Researcher: The target is a protein-tyrosine-phosphatase from a bony vertebrate, and the binder is an 82-residue minibinder.

Target sequence: MLQLCKITDALLIGNARSACSDELIGREGVTLCVNVSKQQPFPSARVGTLRVPVYDDPNENLYKYFDRCADAVQDEAGRGGRTVVYCKNGRSRSATVCVAYLMKHRSLSLTDAFQEGGTVVQ

Starting binder: MTRDEKVVSIFYFVNFYKGNPKYAEYREEVIRKMVEVVFGDLLSDEEKEKYTEEFVEKAKNMSAQEFVEYLEKVLDELLKNQ

Here is the predicted structure of the unmutated complex.
């Protein structure tokens, strides 16, 4: 089933198949796509784009992108936009970026960010 | 790595294997990598092996959320004792 899961009013998470649905992107009012993958596509819709080119591999150094991604999500929210963060499967890389955002810009403890961003993501 | 970077990385590693239906196959490999990456600058080589074994056993009996919280507490104790 294609869907984008709400983390905040301005932040959604999903897998690549859902994030590449132009209908779903338009319906959800997405203005920025943060693509945490090396090879997954962007949607055809006219939206902002940010690629974090990492494989789904524990040897990838994802932590070096946390600040850039968290700040991009916050900046987009600040201008009234709405971001989807996604990777191929929507389970690990994208969830991690969402947790990094929640801790940095929502001042959540890891426990609270985990509940909002981590355990509800497929 | 800052403390916050270590904490988010703990989440990444735990979510990486626990999000997989076959997580038991990956558990020790991912935990060993996590110990090296997140805890390695705080531990001797002997301690890395000890903590890896302990963390693998803890992971068997905890939910993903419980395990992340446990690891954060361990991290904070190690950082306090530096």
């Amino acid at each position: 089933m294609l869907q984008l899961c709400k983390i905040t009013d301005a932040l959604l998470i999903g897998n690549a198949r859902s994030a590449c649905s132009d209908e779903l992107i338009g319906r959800e009012g997405v203005t920025l796509c943060v693509n945490v993958s090396k090879q997954q596509p962007f949607p055809s819709a006219r939206v902002g784009t940010l690629r974090v080119p990492v494989y789904d591999d524990p040897n990838e150094n994802l932590y070096k992108y946390f600040d850039r991604c968290a700040d991009a999500v916050q900046d987009e929210a600040g201008r009234g936009g709405r971001t989807v963060v996604y990777c191929k499967n929507g389970r690990s890389r994208s969830a991690t970026v969402c947790v990094a955002y929640l801790m940095k810009h929502r001042s959540l403890s890891l426990t609270d960010a985990f509940q909002e961003g981590g355990t509800v993501v497929q | 790595m800052t403390r916050d970077e270590k904490v988010v990385s703990i989440f990444y590693f735990v979510n990486f294997y626990k999000g997989n239906p076959k997580y038991a196959e990956y558990r020790e490999e991912v935990i060993r990598k996590m110990v090296e990456v997140v805890f390695g600058d705080l531990l001797s080589d002997e301690e890395k092996e000890k903590y890896t074994e302990e963390f693998v056993e803890k992971a068997k009996n905890m939910s993903a959320q419980e395990f992340v919280e446990y690891l954060e507490k361990v991290l904070d104790e190690l950082l306090k004792n530096q």

What is the site like?

Modeller: It combines a largely hydrophobic helical surface, including target Phe66, Val99, Leu110 and Phe114, with loops around Asp56 and Arg91. The binder meets it mainly through helices 1 and 4. All structures and binding effects here are predicted by computation, not measured in a laboratory.

Researcher: The first trial is V37T, at a binder helix 2 position with no lasting target contact. What happens?

Modeller: It is predicted to bind better and becomes the current lead. Thr37 makes no stable contact either, but binder Tyr12 gains a hydrogen bond to target Asp56 and packing against Asp57, so the benefit may be indirect.

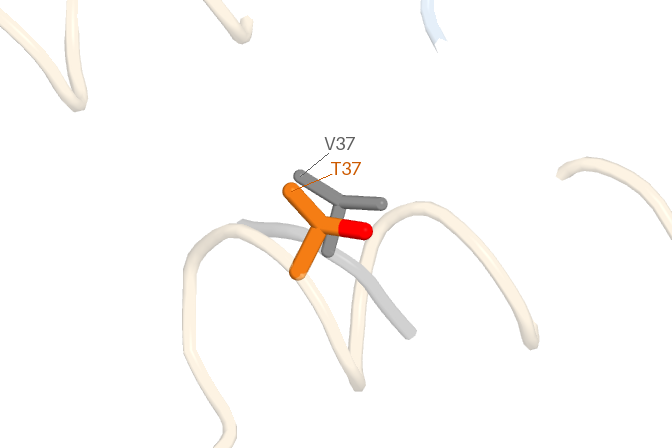
V37T has no target residue near enough to draw; close-ups show old side chains in gray, new ones in orange and target residues in blue. Here and below, any dashes link polar atoms that lie close in one sampled model; the text follows the consensus of the predictions, so the two can differ.

Researcher: Binder Phe11, in helix 1, sits against target Ala95, Thr96, Val99 and Phe114. What about F11Y?

Modeller: It is expected to reduce affinity and is dropped. Tyrosine keeps those neighbours, but its hydroxyl is probably costly to bury in a mostly nonpolar pocket.

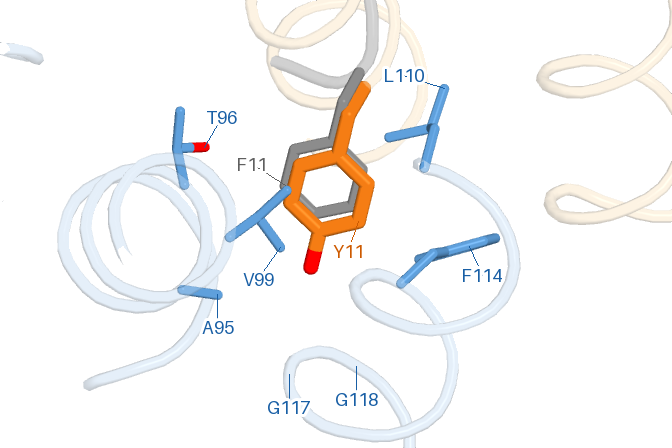
F11Y is shown with target Ala95, Thr96, Val99 and Phe114.

Researcher: And F11I with Q65S and E69S? In binder helix 4, Gln65 touches target Phe114 and Glu69 hydrogen-bonds to target Thr111.

Modeller: The combination is predicted to bind far worse and is discarded. It cannot be placed reliably on the target. Isoleucine may underfill the pocket, but no single mutation can be blamed.

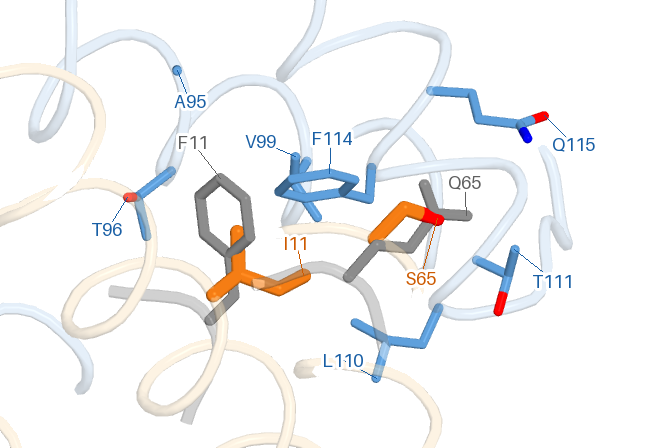
F11I and Q65S are shown with target Val99, Thr111 and Phe114.

Researcher: What of R3K, V8A and F16M in helix 1? Arg3 grazes target Met103, Val8 meets target Phe66 and Ala100, and Phe16 meets target Asp56 and Pro58.

Modeller: This set underperforms in silico, so the current lead stays. Lys3 has no persistent contact, Ala8 loses target Ala100, and Met16 lies against target Asp57 and Pro58. Alanine may leave a gap, though its effect is not isolated.

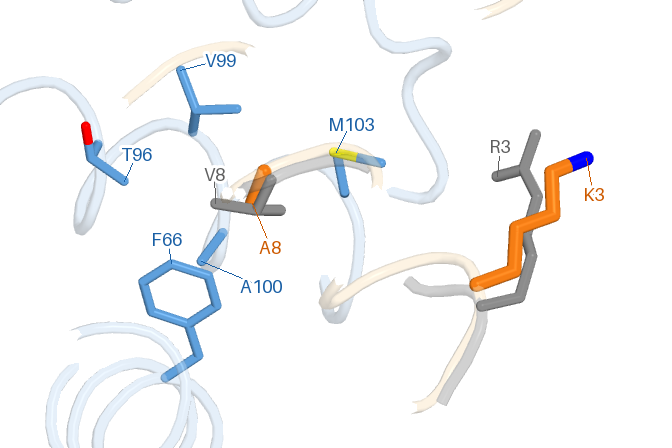
V8A and R3K are shown with target Phe66, Ala100 and Met103.

Researcher: Binder Asp4, in helix 1, only brushes target Met103. How does D4F fare?

Modeller: It is predicted to boost binding greatly and is carried forward. Phe4 packs against target Phe66, Asp67, Ala100 and Lys104. The ring likely covers unused surface, and removing a negative charge near target Asp67 may help too.

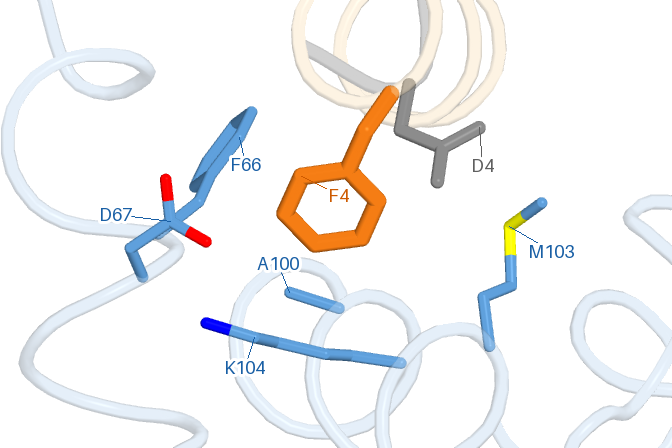
D4F is shown with target Phe66, Asp67, Ala100 and Lys104.

Researcher: Next come Y23F and Q65L. Binder loop residue Tyr23 has no regular target partner, while Gln65 now touches target Thr111 and hydrogen-bonds to target Gln115.

Modeller: The pair is expected to enhance affinity, and both join the current lead. Leu65 contacts target Thr111, Phe114 and Gln115, while Phe23 still lacks a partner. Hydrophobic packing by leucine is a plausible reason, though the mutations are not separated.

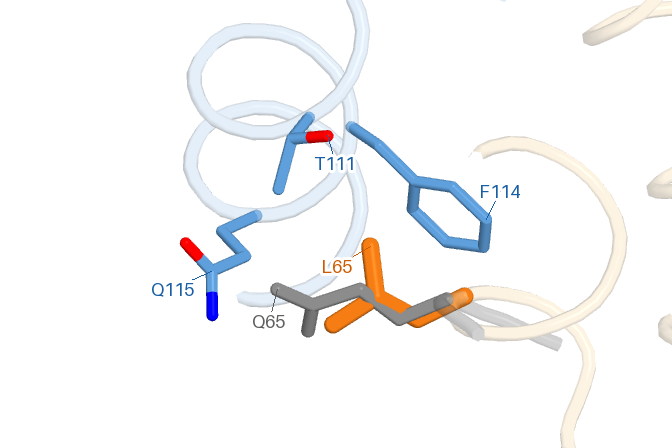
Q65L is shown with target Thr111, Phe114 and Gln115.

Researcher: What about V8I, Y12H and V68F? Val8 touches target Phe66 and Ala100, Tyr12 hydrogen-bonds to target Asp56 and the Asp57 backbone, and Val68 meets target Leu110 and Phe114.

Modeller: Together they are predicted to diminish binding sharply, and none is kept. Ile8 adds target Met103, His12 hydrogen-bonds to target Ser92 instead, and Phe68 loses target Phe114. Binder Phe11 also loses target Ala95, so extra bulk may be unsettling the central packing.

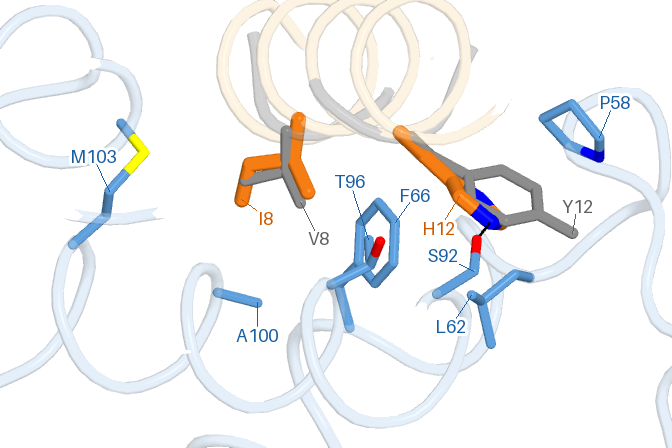
Y12H and V8I are shown with target Pro58, Phe66, Ser92 and Met103.

Researcher: Binder Ser9, in helix 1, skims target Tyr63 and Phe66. What does S9A do?

Modeller: It is predicted to bind worse, so serine stays. Ala9 rests against target Tyr63, and binder Glu5 loses that contact, but others form elsewhere. The contacts do not clearly explain the result.

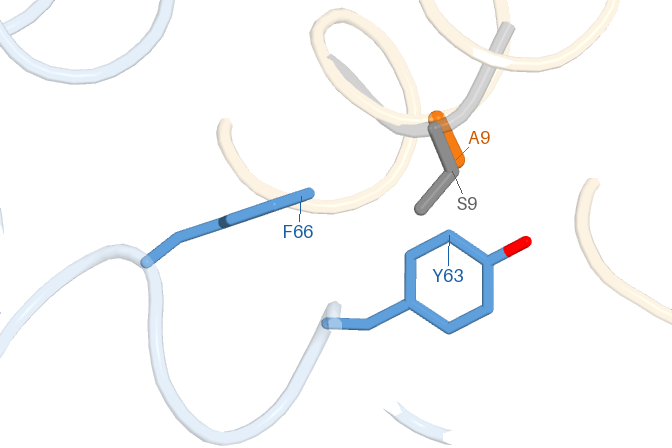
S9A is shown with target Tyr63 and Phe66.

Researcher: And K33R with V68L? Lys33, in binder helix 2, touches target Asn59, and Val68 lies against target Leu110 and Phe114.

Modeller: Predicted affinity is about the same, and neither is adopted. Both replacements keep those partners, probably because they preserve the original chemistry.

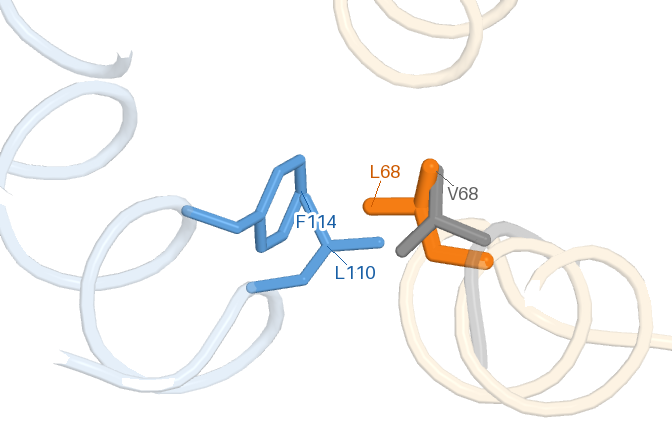
V68L is shown with target Leu110 and Phe114.

Researcher: Suppose K33R and V68L come with L65K, where leucine contacts target Thr111, Phe114 and Gln115?

Modeller: In silico this is level with the current lead, which stays. Lys65 still reaches target Thr111 and Phe114, so its hydrocarbon stem may substitute for leucine.

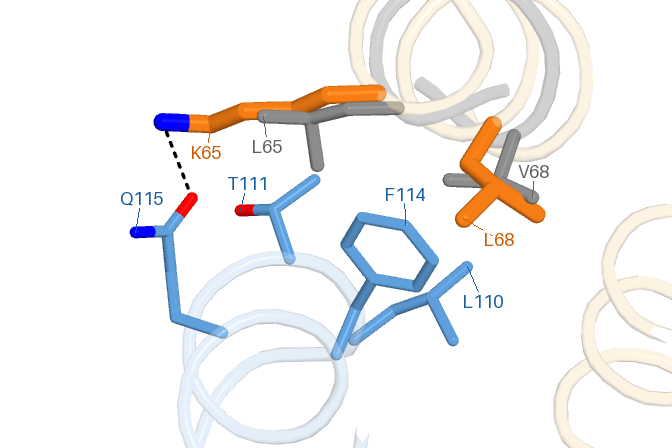
L65K and V68L are shown with target Leu110, Thr111 and Phe114.

Researcher: Another trial combines E5S, F16L and E72M. Glu5 touches target Tyr63 near the like-charged Asp67, Phe16 meets target Asp56 and Pro58, and Glu72 meets target Leu110.

Modeller: These are expected to reduce affinity and are set aside. Leu16 and Met72 keep their partners, but Ser5 only grazes target Tyr63 and Phe66. Lost packing may outweigh any relief of charge repulsion, although any of the mutations could contribute.

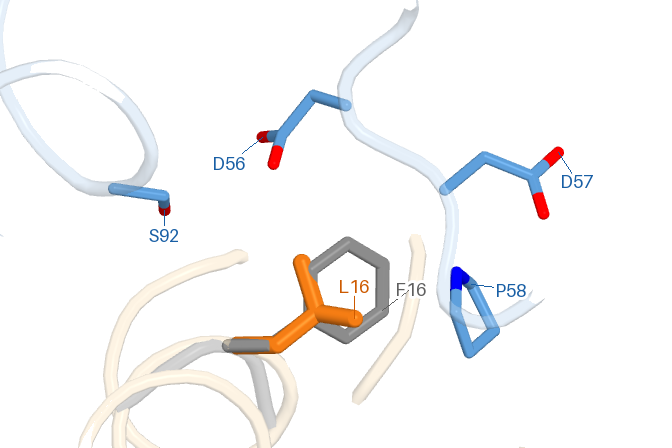
F16L is shown with target Asp56, Asp57 and Pro58.

Researcher: How about F16M, G19V and A64M? Phe16 has those same loop partners, Gly19 in helix 1 just reaches target Arg91, and Ala64 in helix 4 touches target Phe114.

Modeller: This design outperforms the current lead in silico and replaces it. Val19 packs against target Arg91 and Ser92, and its backbone hydrogen-bonds to that arginine. Met16 meets target Asp57 and Pro58, Met64 keeps target Phe114, and binder Asn20 gains a hydrogen bond to target Asp56. Fuller coverage of the loops may explain the gain. F16M also appears in an earlier losing set, so credit belongs to the combination.

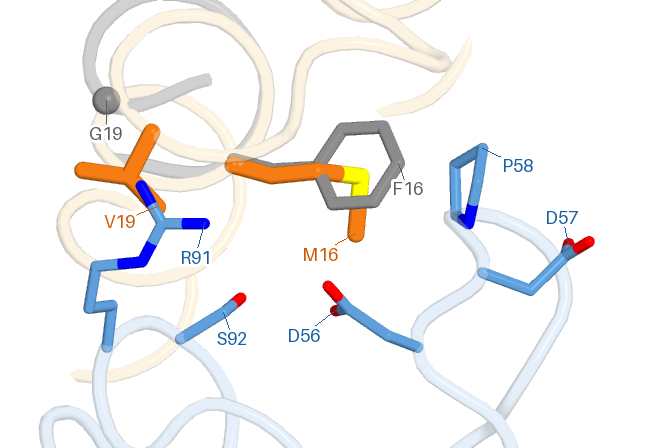
F16M and G19V are shown with target Asp57, Pro58, Arg91 and Ser92.

Researcher: What of V7L with Y12Q? Val7 touches target Met103 and Leu110. Tyr12 has its loop hydrogen bonds and contacts target Leu62, Arg93 and Thr96.

Modeller: Binding is predicted to change little, and the pair is not kept. Leu7 holds the same partners, while Gln12 retains target Leu62 and Thr96 without the hydrogen bonds. Those bonds may add little, or leucine may compensate.

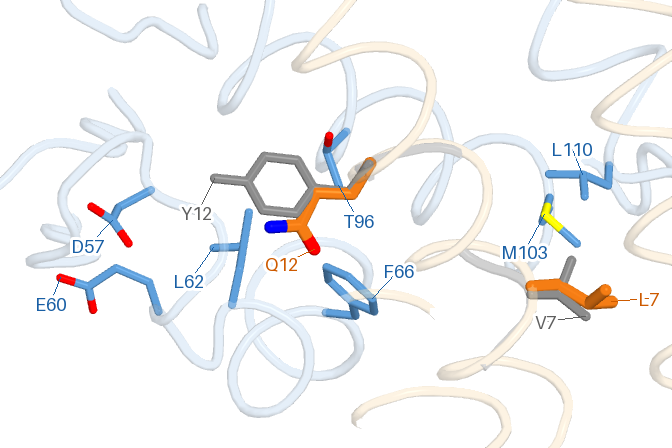
Y12Q and V7L are shown with target Leu62, Thr96, Met103 and Leu110.

Researcher: And Y12A alone, removing that same ring and hydroxyl?

Modeller: Expected affinity is essentially unchanged, and tyrosine stays. Ala12 touches only target Thr96. Tyrosine's hydrogen bonds perhaps barely repay the cost of displacing water. Their loss alone therefore seems unlikely to explain the earlier set containing Y12H.

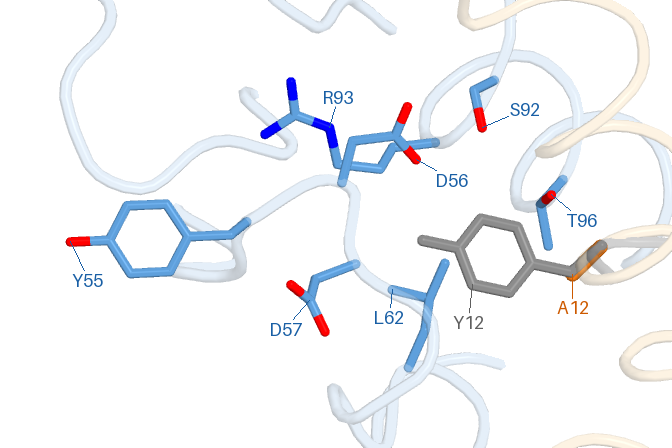
Y12A is shown with target Asp56, Asp57, Leu62 and Thr96.

Researcher: What does V7L do by itself, beside target Met103 and Leu110?

Modeller: It is predicted to bind about equally well, so valine remains. Leucine keeps both contacts, and binder Phe4 picks up target Met103. This patch seems to accept either aliphatic side chain.

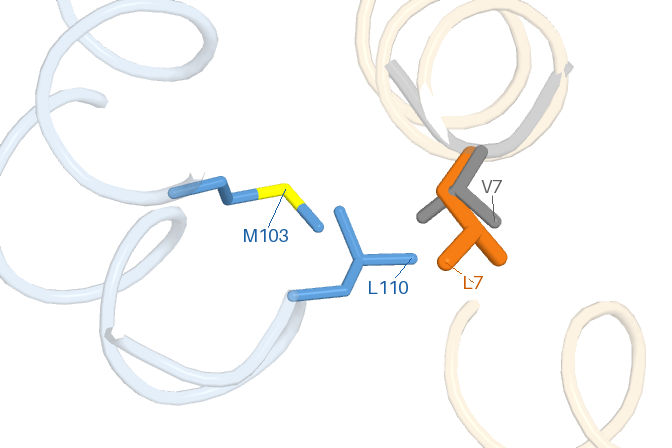
V7L is shown with target Met103 and Leu110.

Researcher: What about F11M, K33F and E72K? Phe11 occupies its pocket, now including target Gly118, Lys33 touches target Pro58 and Asn59, and Glu72 meets target Leu110.

Modeller: The set underperforms heavily in silico and is rejected. No dependable bound arrangement emerges, so contacts cannot explain it. Losing the Phe11 ring would fit the other results at that position, but the two charge changes may matter too.

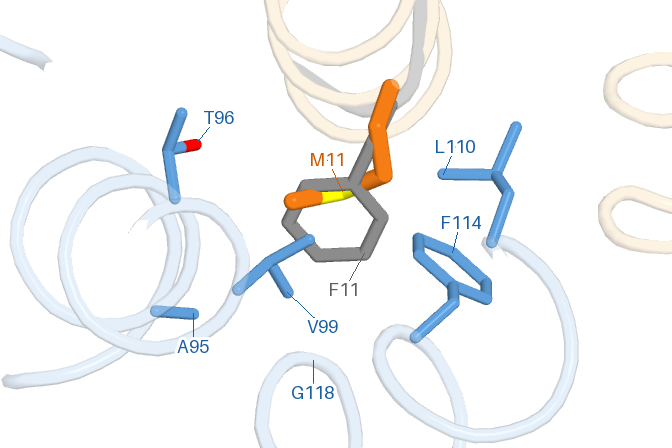
F11M is shown with target Ala95, Thr96, Val99 and Phe114.

Researcher: Which design is best overall?

Modeller: The one carrying D4F, F16M, G19V, Y23F, V37T, A64M and Q65L. It is predicted to bind far better than the start, with a confidently modelled interface.

Final binder: MTRFEKVVSIFYFVNMYKVNPKFAEYREEVIRKMVETVFGDLLSDEEKEKYTEEFVEKAKNMSMLEFVEYLEKVLDELLKNQ

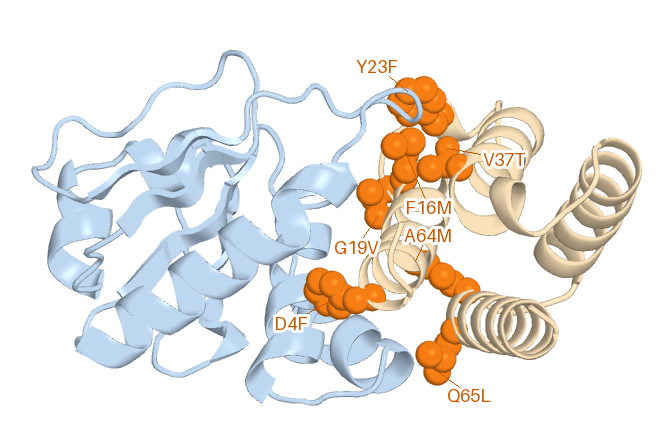
The final complex shows the target in pale blue and the binder in pale orange, with side chains that differ from the start as orange spheres.

Researcher: What does this target want from a binder?

Modeller: The predictions favor phenylalanine at binder position 4, beside target Phe66 and Ala100, and at position 11, against target Val99 and Phe114. They also favor Thr37 and Ser9, for less clear reasons. With support only from combinations, they favor binder Met16 and Val19 against the target loops, Phe23 nearby, and Met64 and Leu65 over target Phe114.

Binder positions 7 and 68 appear to accept valine or leucine, and position 12 tolerates alanine despite tyrosine's many contacts. The predictions argue against a hydroxyl on the ring at binder position 11 and, more tentatively, against removing that ring, resizing Val8, shortening Glu5 or placing an aromatic side chain at position 68.